Interviewer: How can a nanobody grip a helical surface where greasy side chains sit among charged ones? Our target is the bacterial flagellar protein FlgN: MPDSPTLLDLFAEDIGHANQLLQLVDEEFQALERRELPVLQQLLGAKQPLMQQLERNGRARAEILREAGVSLDREGLARYARERADGAELLARGDELGELLERCQQANLRNGRIIRANQASTGSLLNILRGQDAPSLYDSRGGTASSSRQRPLSQA

The starting nanobody, numbered sequentially rather than by antibody convention, is: EVQLQASGGGFVQPGGSLRLSCAASGSTDSIGAVGWFRQAPGKEREFVSAINLLYGSSSYYADSVKGRFTISRDNSKNTVYLQMNSLRAEDTATYYCAPVTFGLFGFAPKYWGQGTQVTVSS

Predicted structure:
């Protein structure tokens, strides 16, 4: 008897995780606009476990499709679903999760643009979020307001 | 569009180290994440590591490389690095870097560039 989660189980679990992540990223947007730094720190801590779980379950879904010999995309999912009794539900759940992940990605890019705009005007918001001096750690995240003068993150 | 080019491969003994570079030919401001993938002879490409280039930077690793490989970035040179330590024969592969999105099946590359060969052999 298989003890591993089914593809449907993995979709259902991650629809929950992606909804939670989207909520956190939208709350992050509000906190960025209001410069609520303690909230930003708390939200960062809450997002990391969700992203880790999404990554692990994404790999598990990929393995299921790979073992079935189909491509790791919507077309492959459709082929996997075609001869299954639960095929329509698999496609519906896959489309639902795919839409949620795209929304999370767009919201995350939106938040990134706000952070970069604040760096350009003040040069300090990301450093405040991290409690660090601007040059060394800031370089790991995409530079400062004067990016042409920024030091390398890891080595010289 | 930005092109990412992997380099730094070579021959190394088991237990050795290499550092791969993923250099961008333009601005990376619109790239949310960069990923490393590898393809061994006779196998499909597989995910190795990814780094989020946006706010709240995080690094992700395949289980097979976790603890041995470290992904990092240098924004002044538009470069992402993969430090590979404690190399094993099974790490022998062509390594590719690409801008990635996170999808239903994990990190997915937007484009493929040329890879760099890593060979781990006595």
């Amino acid at each position: 008897m298989p003890d591993s989660p089914t593809l449907l189980d993995l979709f259902a679990e991650d629809i929950g995780h992606a909804n939670q992540l989207l909520q956190l990223v939208d709350e992050e947007f509000q906190a960025l606009e209001r410069r609520e730094l303690p909230v930003l720190q708390q939200l960062l801590g809450a997002k990391q476990p969700l992203m880790q779980q999404l990554e692990r379950n994404g790999r598990a879904r990929a393995e299921i499709l790979r073992e079935a010999g189909v491509s790791l995309d919507r077309e492959g999912l459709a082929r996997y679903a075609r001869e299954r009794a639960d095929g329509a539900e698999l496609l519906a759940r896959g489309d639902e999760l795919g839409e949620l992940l795209e929304r999370c990605q767009q919201a995350n890019l939106r938040n990134g643009r706000i952070i970069r705009a604040n760096q350009a005007s003040t040069g300090s918001l990301l450093n405040i979020l991290r409690g660090q001096d601007a040059p060394s750690l800031y370089d790991s995240r995409g530079g400062t307001a004067s990016s042409s003068r920024q030091r390398p993150l890891s080595q010289a | 569009e930005v092109q990412l080019q992997a380099s730094g491969g070579g021959f190394v003994q088991p237990g050795g180290s290499l550092r791969l570079s993923c250099a961008a030919s333009g601005s990376t401001d619109s790239i949310g994440a960069v990923g490393w993938f590898r393809q061994a002879p006779g196998k499909e490409r597989e995910f190795v590591s990814a780094i989020n280039l946006l706010y709240g930077s995080s690094s992700y690793y395949a289980d097979s490389v976790k603890g041995r490989f470290t992904i990092s970035r240098d924004n002044s040179k538009n470069t992402v690095y993969l430090q590979m330590n404690s190399l094993r024969a099974e790490d022998t592969a062509t390594y590719y870097c690409a801008p990635v999105t996170f999808g239903l099946f994990g990190f997915a590359p937007k484009y493929w560039g040329q890879g760099t060969q890593v060979t781990v052999s006595s």

Designer: It must bury hydrophobic surface while satisfying nearby polar groups. Every structure and outcome here is computed, not measured.

Interviewer: What about Y55L, G103I, L104V and F107S?

Designer: In CDR2, Y55 contacts target E28 and I115. In CDR3, G103 grazes target L101, L104 sits against target F11 and L97, and F107 meets target E55. The mutant ranks far lower, with no reliable pose. No single change can be blamed.

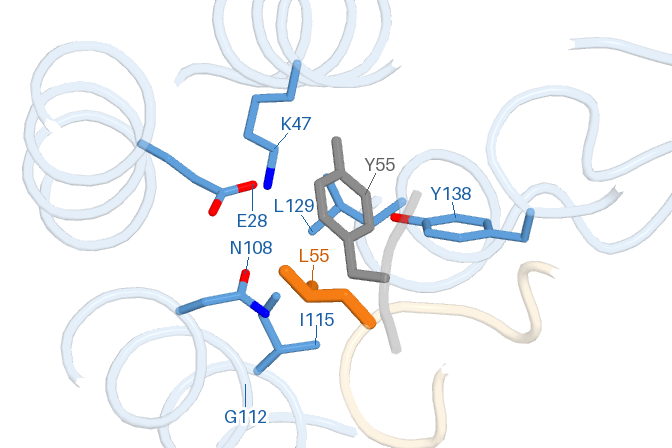
Y55L near target E28 and I115, with the old side chain gray, the new orange and target residues blue. Here and below, any dashes link polar atoms that lie close in one sampled model; the text follows the consensus of the predictions, so the two can differ.

Interviewer: And D29M with G103P?

Designer: CDR1's D29 brushes target R116, and G103 target L101. Predicted binding is far weaker, the placement uncertain. Proline may distort CDR3.

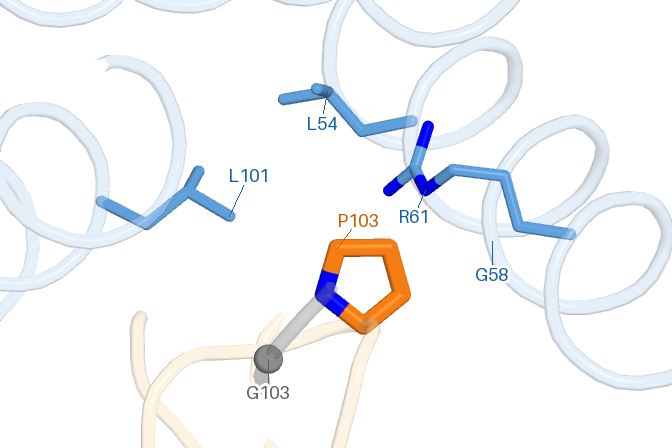
G103P near target G58 and L101.

Interviewer: G32P with L54K?

Designer: CDR1's G32 grazes target L109; CDR2's L54 rests on target N108 and L109. This ranks lower. P32 skims target Q105, and lysine keeps only N108, perhaps sacrificing hydrophobic contact.

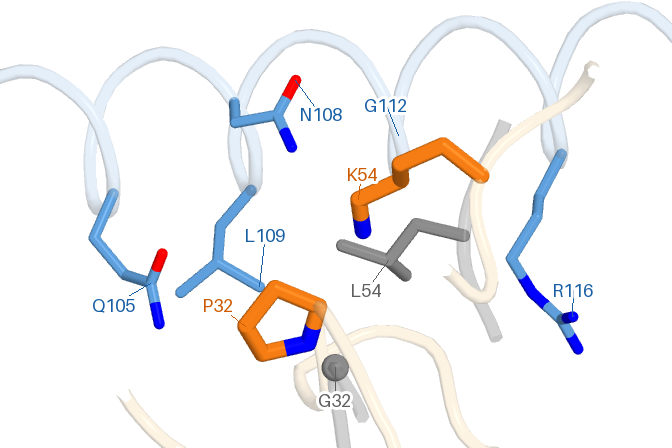
L54K and G32P near target Q105, N108 and L109.

Interviewer: F105I with G106S?

Designer: In CDR3, F105 nestles among target R61, A62, L65, L72 and D73; G106 brushes target G58. The pair is predicted to destabilize the complex greatly. No dependable pose emerges, but isoleucine may fill the ring's space poorly.

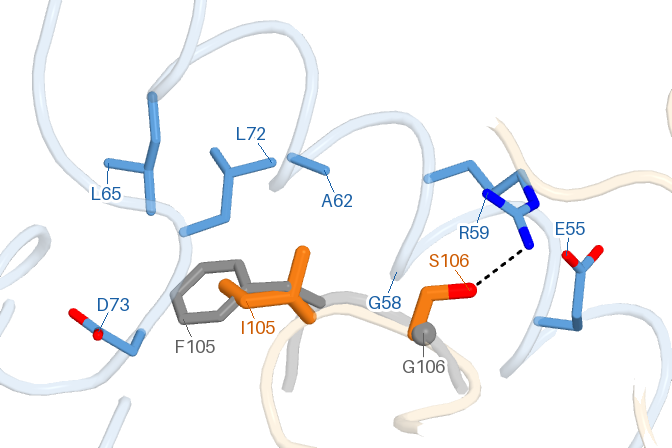
F105I and G106S near target G58, A62 and L65.

Interviewer: L54S with G56F?

Designer: Binder L54 contacts target N108 and L109, while nearby G56 grazes target L44. This ranks higher and becomes the incumbent, the design that subsequent changes build on. In a shifted pose, S54 only brushes N108, but F56 lies against L44, plausibly burying more hydrophobic surface.

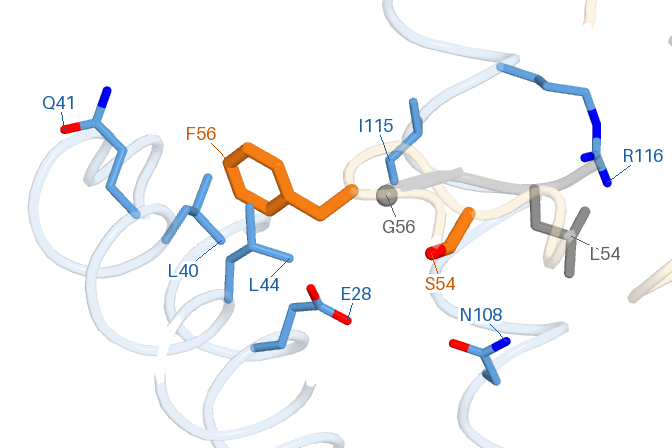
L54S and G56F near target L44 and N108.

Interviewer: How about G103V and G106Y?

Designer: These glycines skim target L101 and G58, respectively. The mutant ranks far below the incumbent and cannot be placed confidently. The loop may lack room for side chains there.

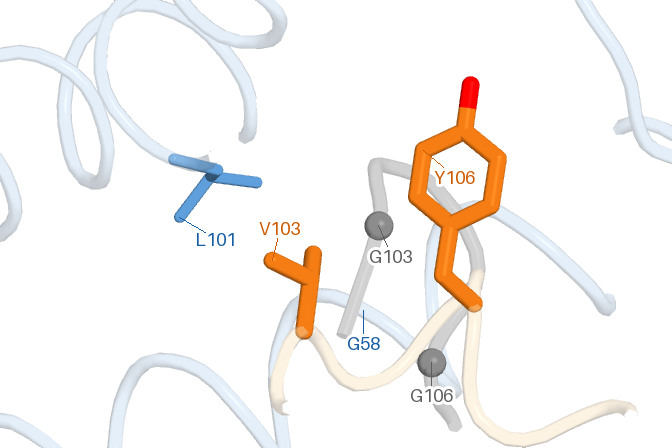
G106Y and G103V overlaid on the earlier pose, near target G58 and L101.

Interviewer: S27G, S59K, G103R and F107E?

Designer: CDR1's S27 has no steady contact, CDR2's S59 makes a backbone hydrogen bond to target Q52, and G103 and F107 adjoin target L101 and E55. Predicted binding is far weaker, without a trustworthy pose. Possibly arginine crowds the loop and E55 repels glutamate.

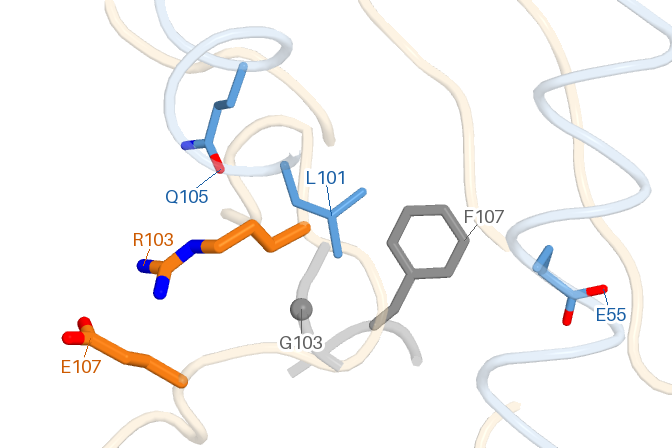
G103R and F107E overlaid on the earlier pose, near target E55 and L101.

Interviewer: T101A with F105R?

Designer: CDR3's T101 leans on target Q105, and F105 occupies the patch around target L65. This ranks far lower, its pose unresolved. Arginine probably suits that greasy patch poorly, especially beside target R61.

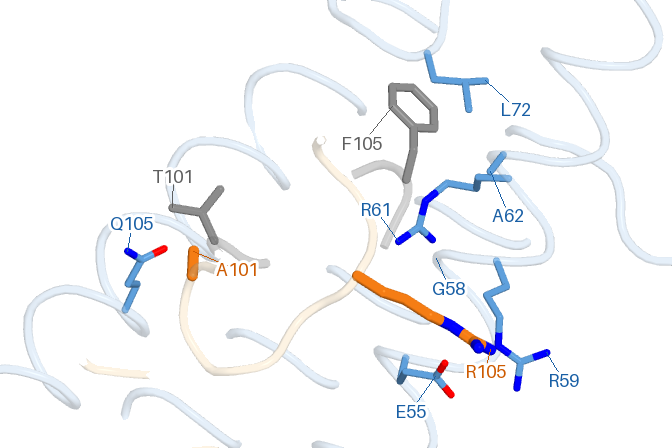
F105R and T101A overlaid on the earlier pose, near target R61 and Q105.

Interviewer: F56L, S59T, L104M and F107S?

Designer: The originals contact target L44, Q52, F11 and E55, respectively. The changes are predicted to destabilize the complex severely. The pose moves, L56 and M104 make only glancing contacts, T59 and S107 disengage, and framework D63 loses its salt bridge to target R59. Looser packing overall seems responsible.

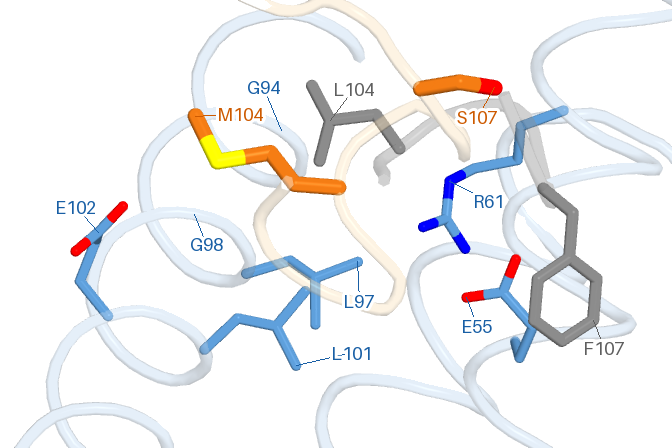
L104M and F107S near target E55, R61 and G98.

Interviewer: What happens with F102W and F105L?

Designer: CDR3's F102 contacts target L54, E55 and L101; F105 covers the L65 patch. This ranks lower. L105 keeps the same partners, but W102 now meets target L21, M51 and L54, and binder D63 loses its bridge. Tryptophan may be too bulky to sit as phenylalanine does.

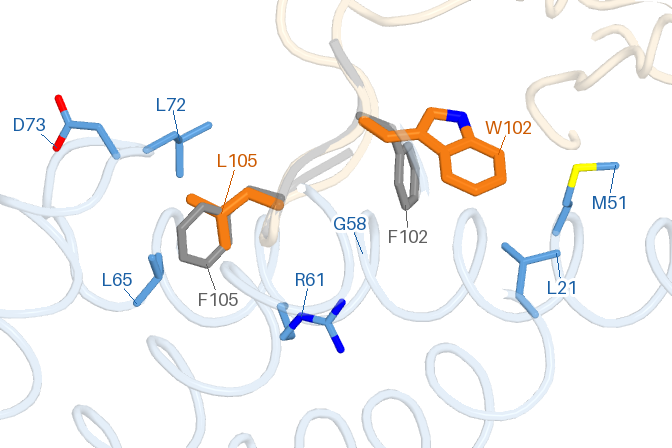
F105L and F102W near target L21, M51 and L65.

Interviewer: N52S with F107Y?

Designer: CDR2's N52 brushes target M51 and N108; F107 rests on target E55. The mutant is predicted to bind more weakly. Serine grazes only N108, tyrosine hardly reaches E55, and the D63 bridge disappears, suggesting a looser fit.

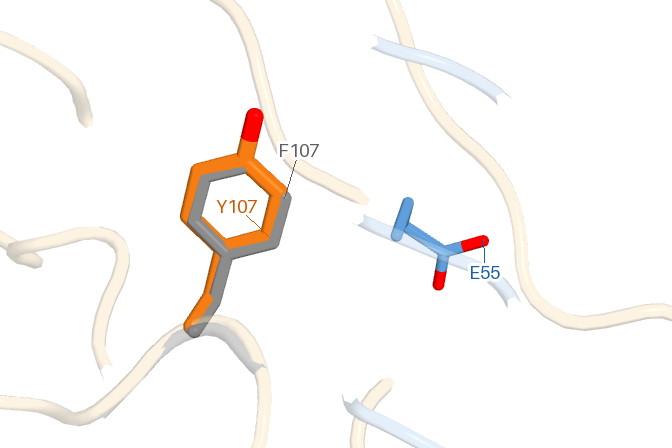
F107Y near target E55, with the old binder overlaid on the new pose.

Interviewer: I31Y, N52K, Y55W and L104Y?

Designer: CDR1's I31 skims target L109, and N52 target M51 and N108. Y55 hydrogen-bonds to target E28, and L104 sits by target F11. This ranks far lower. Y31 settles on L109, W55 loses E28, and Y104 adds target L77, while the shifted framework Y60 leaves target Q52 and E55. These mixed contacts don't explain so large a drop.

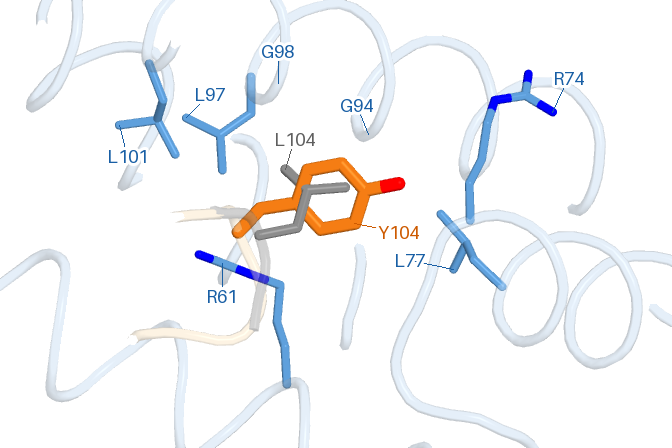
L104Y near target L77, G94 and L97.

Interviewer: F56H with S58D?

Designer: F56 lies against target L44, and CDR2's S58 brushes target M51. Predicted binding weakens. Histidine keeps L44, aspartate grazes target Q48, and binder Y60 loses target Q52. The more polar ring may suit leucine less.

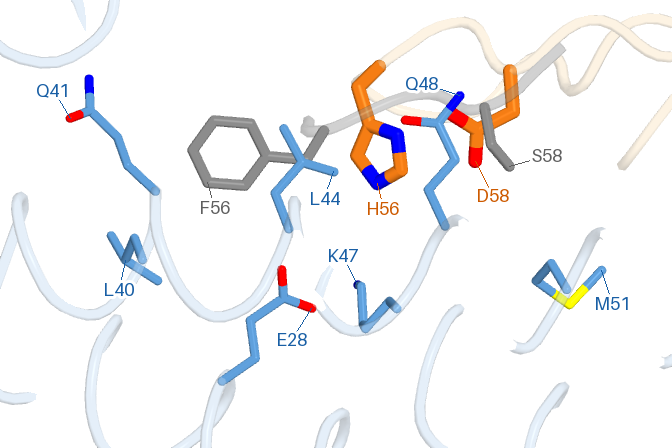
F56H and S58D near target L44, Q48 and M51.

Interviewer: S30W with N52L?

Designer: CDR1's S30 skims target L109, and N52 target M51 and N108. This ranks lower. W30 finds no steady partner, and L52 brushes only M51. The pose shifts, separating binder F56 from target L44 and breaking the D63 bridge, which may explain the decline.

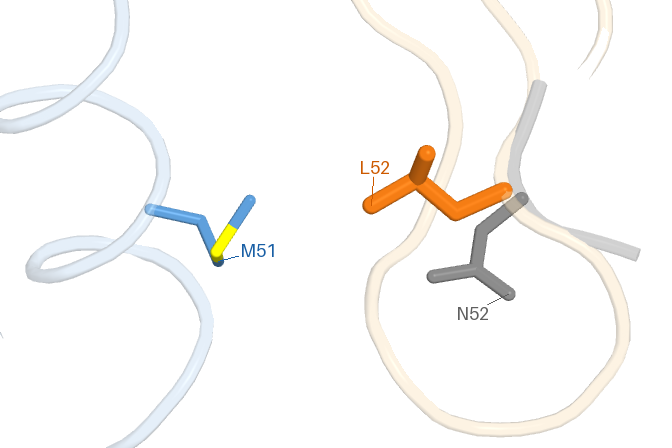
N52L near target M51, with the old binder overlaid on the new pose.

Interviewer: D29T, S58R, F102L and F107I?

Designer: D29 grazes target L109 and R116, and S58 target M51. Both phenylalanines contact target E55, with F102 also reaching target L54 and L101. The set is predicted to destabilize the complex. T29 gains target R113 and R58 gains target Q52, but L102 loses L101, and binder Y60 and D63 lose contacts. Those losses apparently dominate.

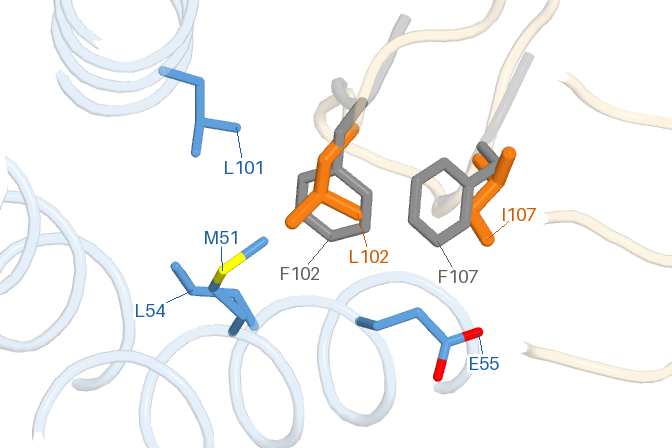
F102L and F107I near target L54, E55 and L101.

Interviewer: G32D, N52E, Y55G and L104W?

Designer: G32 brushes target L109, and N52 target M51 and N108. Y55 holds target E28 and I115; L104 contacts target F11, G94 and L97. This mutant is predicted to bind more tightly and becomes the incumbent. Tryptophan adds target R74 and L77 and hydrogen-bonds to G94's backbone. The pose shifts: D32 rests on L109, G55 makes a backbone hydrogen bond to target R130, and F56 reaches I115. A fuller pocket plausibly helps, though no change is isolated.

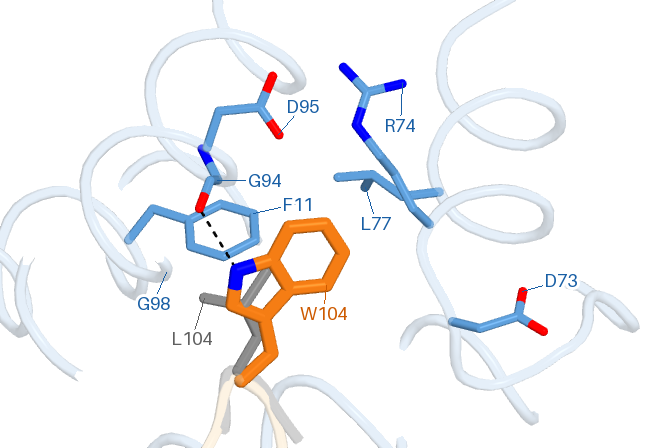
L104W near target F11, R74, L77 and G94.

Interviewer: S58D with F107Y?

Designer: S58 now grazes target L44, while F107 contacts target M51 and makes a backbone hydrogen bond to target E55. The pair is predicted to stabilize the complex and is kept. Tyrosine preserves those contacts. Binder D58 and E52 both form salt bridges with target K47, E52 hydrogen-bonds to target N108, and framework E44 pairs with target R66. Both changes appear in earlier, lower-ranking mutants, so their value may depend on the pose and the accompanying changes.

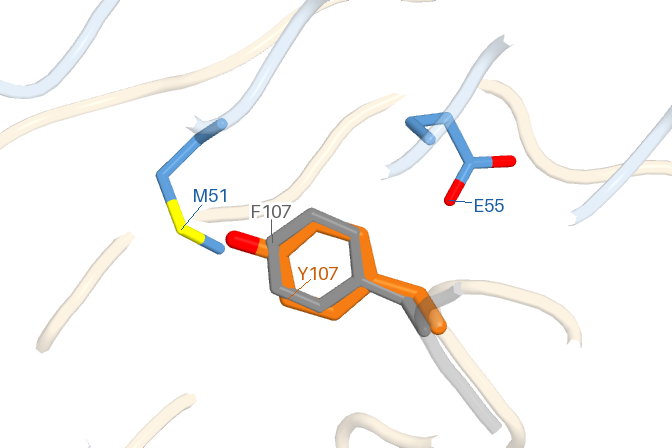
F107Y near target M51 and E55.

Interviewer: Which design leads overall?

Designer: That mutant, ranking far above the start and carrying G32D, N52E, L54S, Y55G, G56F, S58D, L104W and F107Y: EVQLQASGGGFVQPGGSLRLSCAASGSTDSIDAVGWFRQAPGKEREFVSAIELSGFSDSYYADSVKGRFTISRDNSKNTVYLQMNSLRAEDTATYYCAPVTFGWFGYAPKYWGQGTQVTVSS

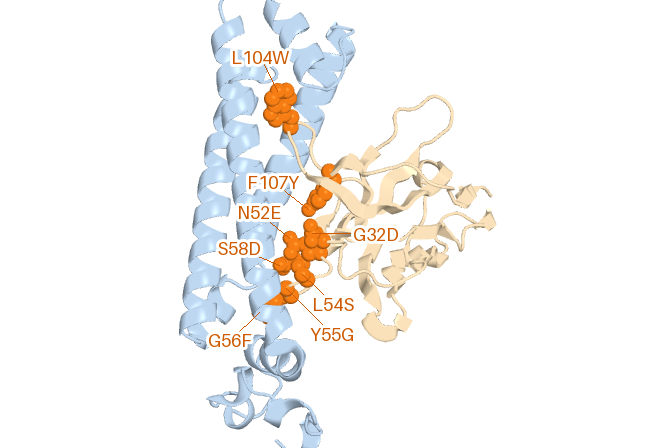
The final complex, target pale blue and binder pale orange, with side chains differing from the start as orange spheres.

Interviewer: So what does FlgN want from a binder?

Designer: The predictions favor an aromatic CDR3: F102 against target M51, L54 and L101; W104 among target F11, L77 and L97; F105 over target L65 and L72; and a ring at 107 beside M51. In CDR2, they favor hydrophobic F56, which ends up against target I115, L125, L126 and L129, and acids at 52 and 58 facing target K47. Framework Y60 adds packing, while E44 and D63 pair with target R66 and R56.

They argue against replacing binder G103 or G106, or giving up phenylalanine at 56, 102 or 105. Every such mutant ranks lower, although each carries several changes, so these preferences remain inferences.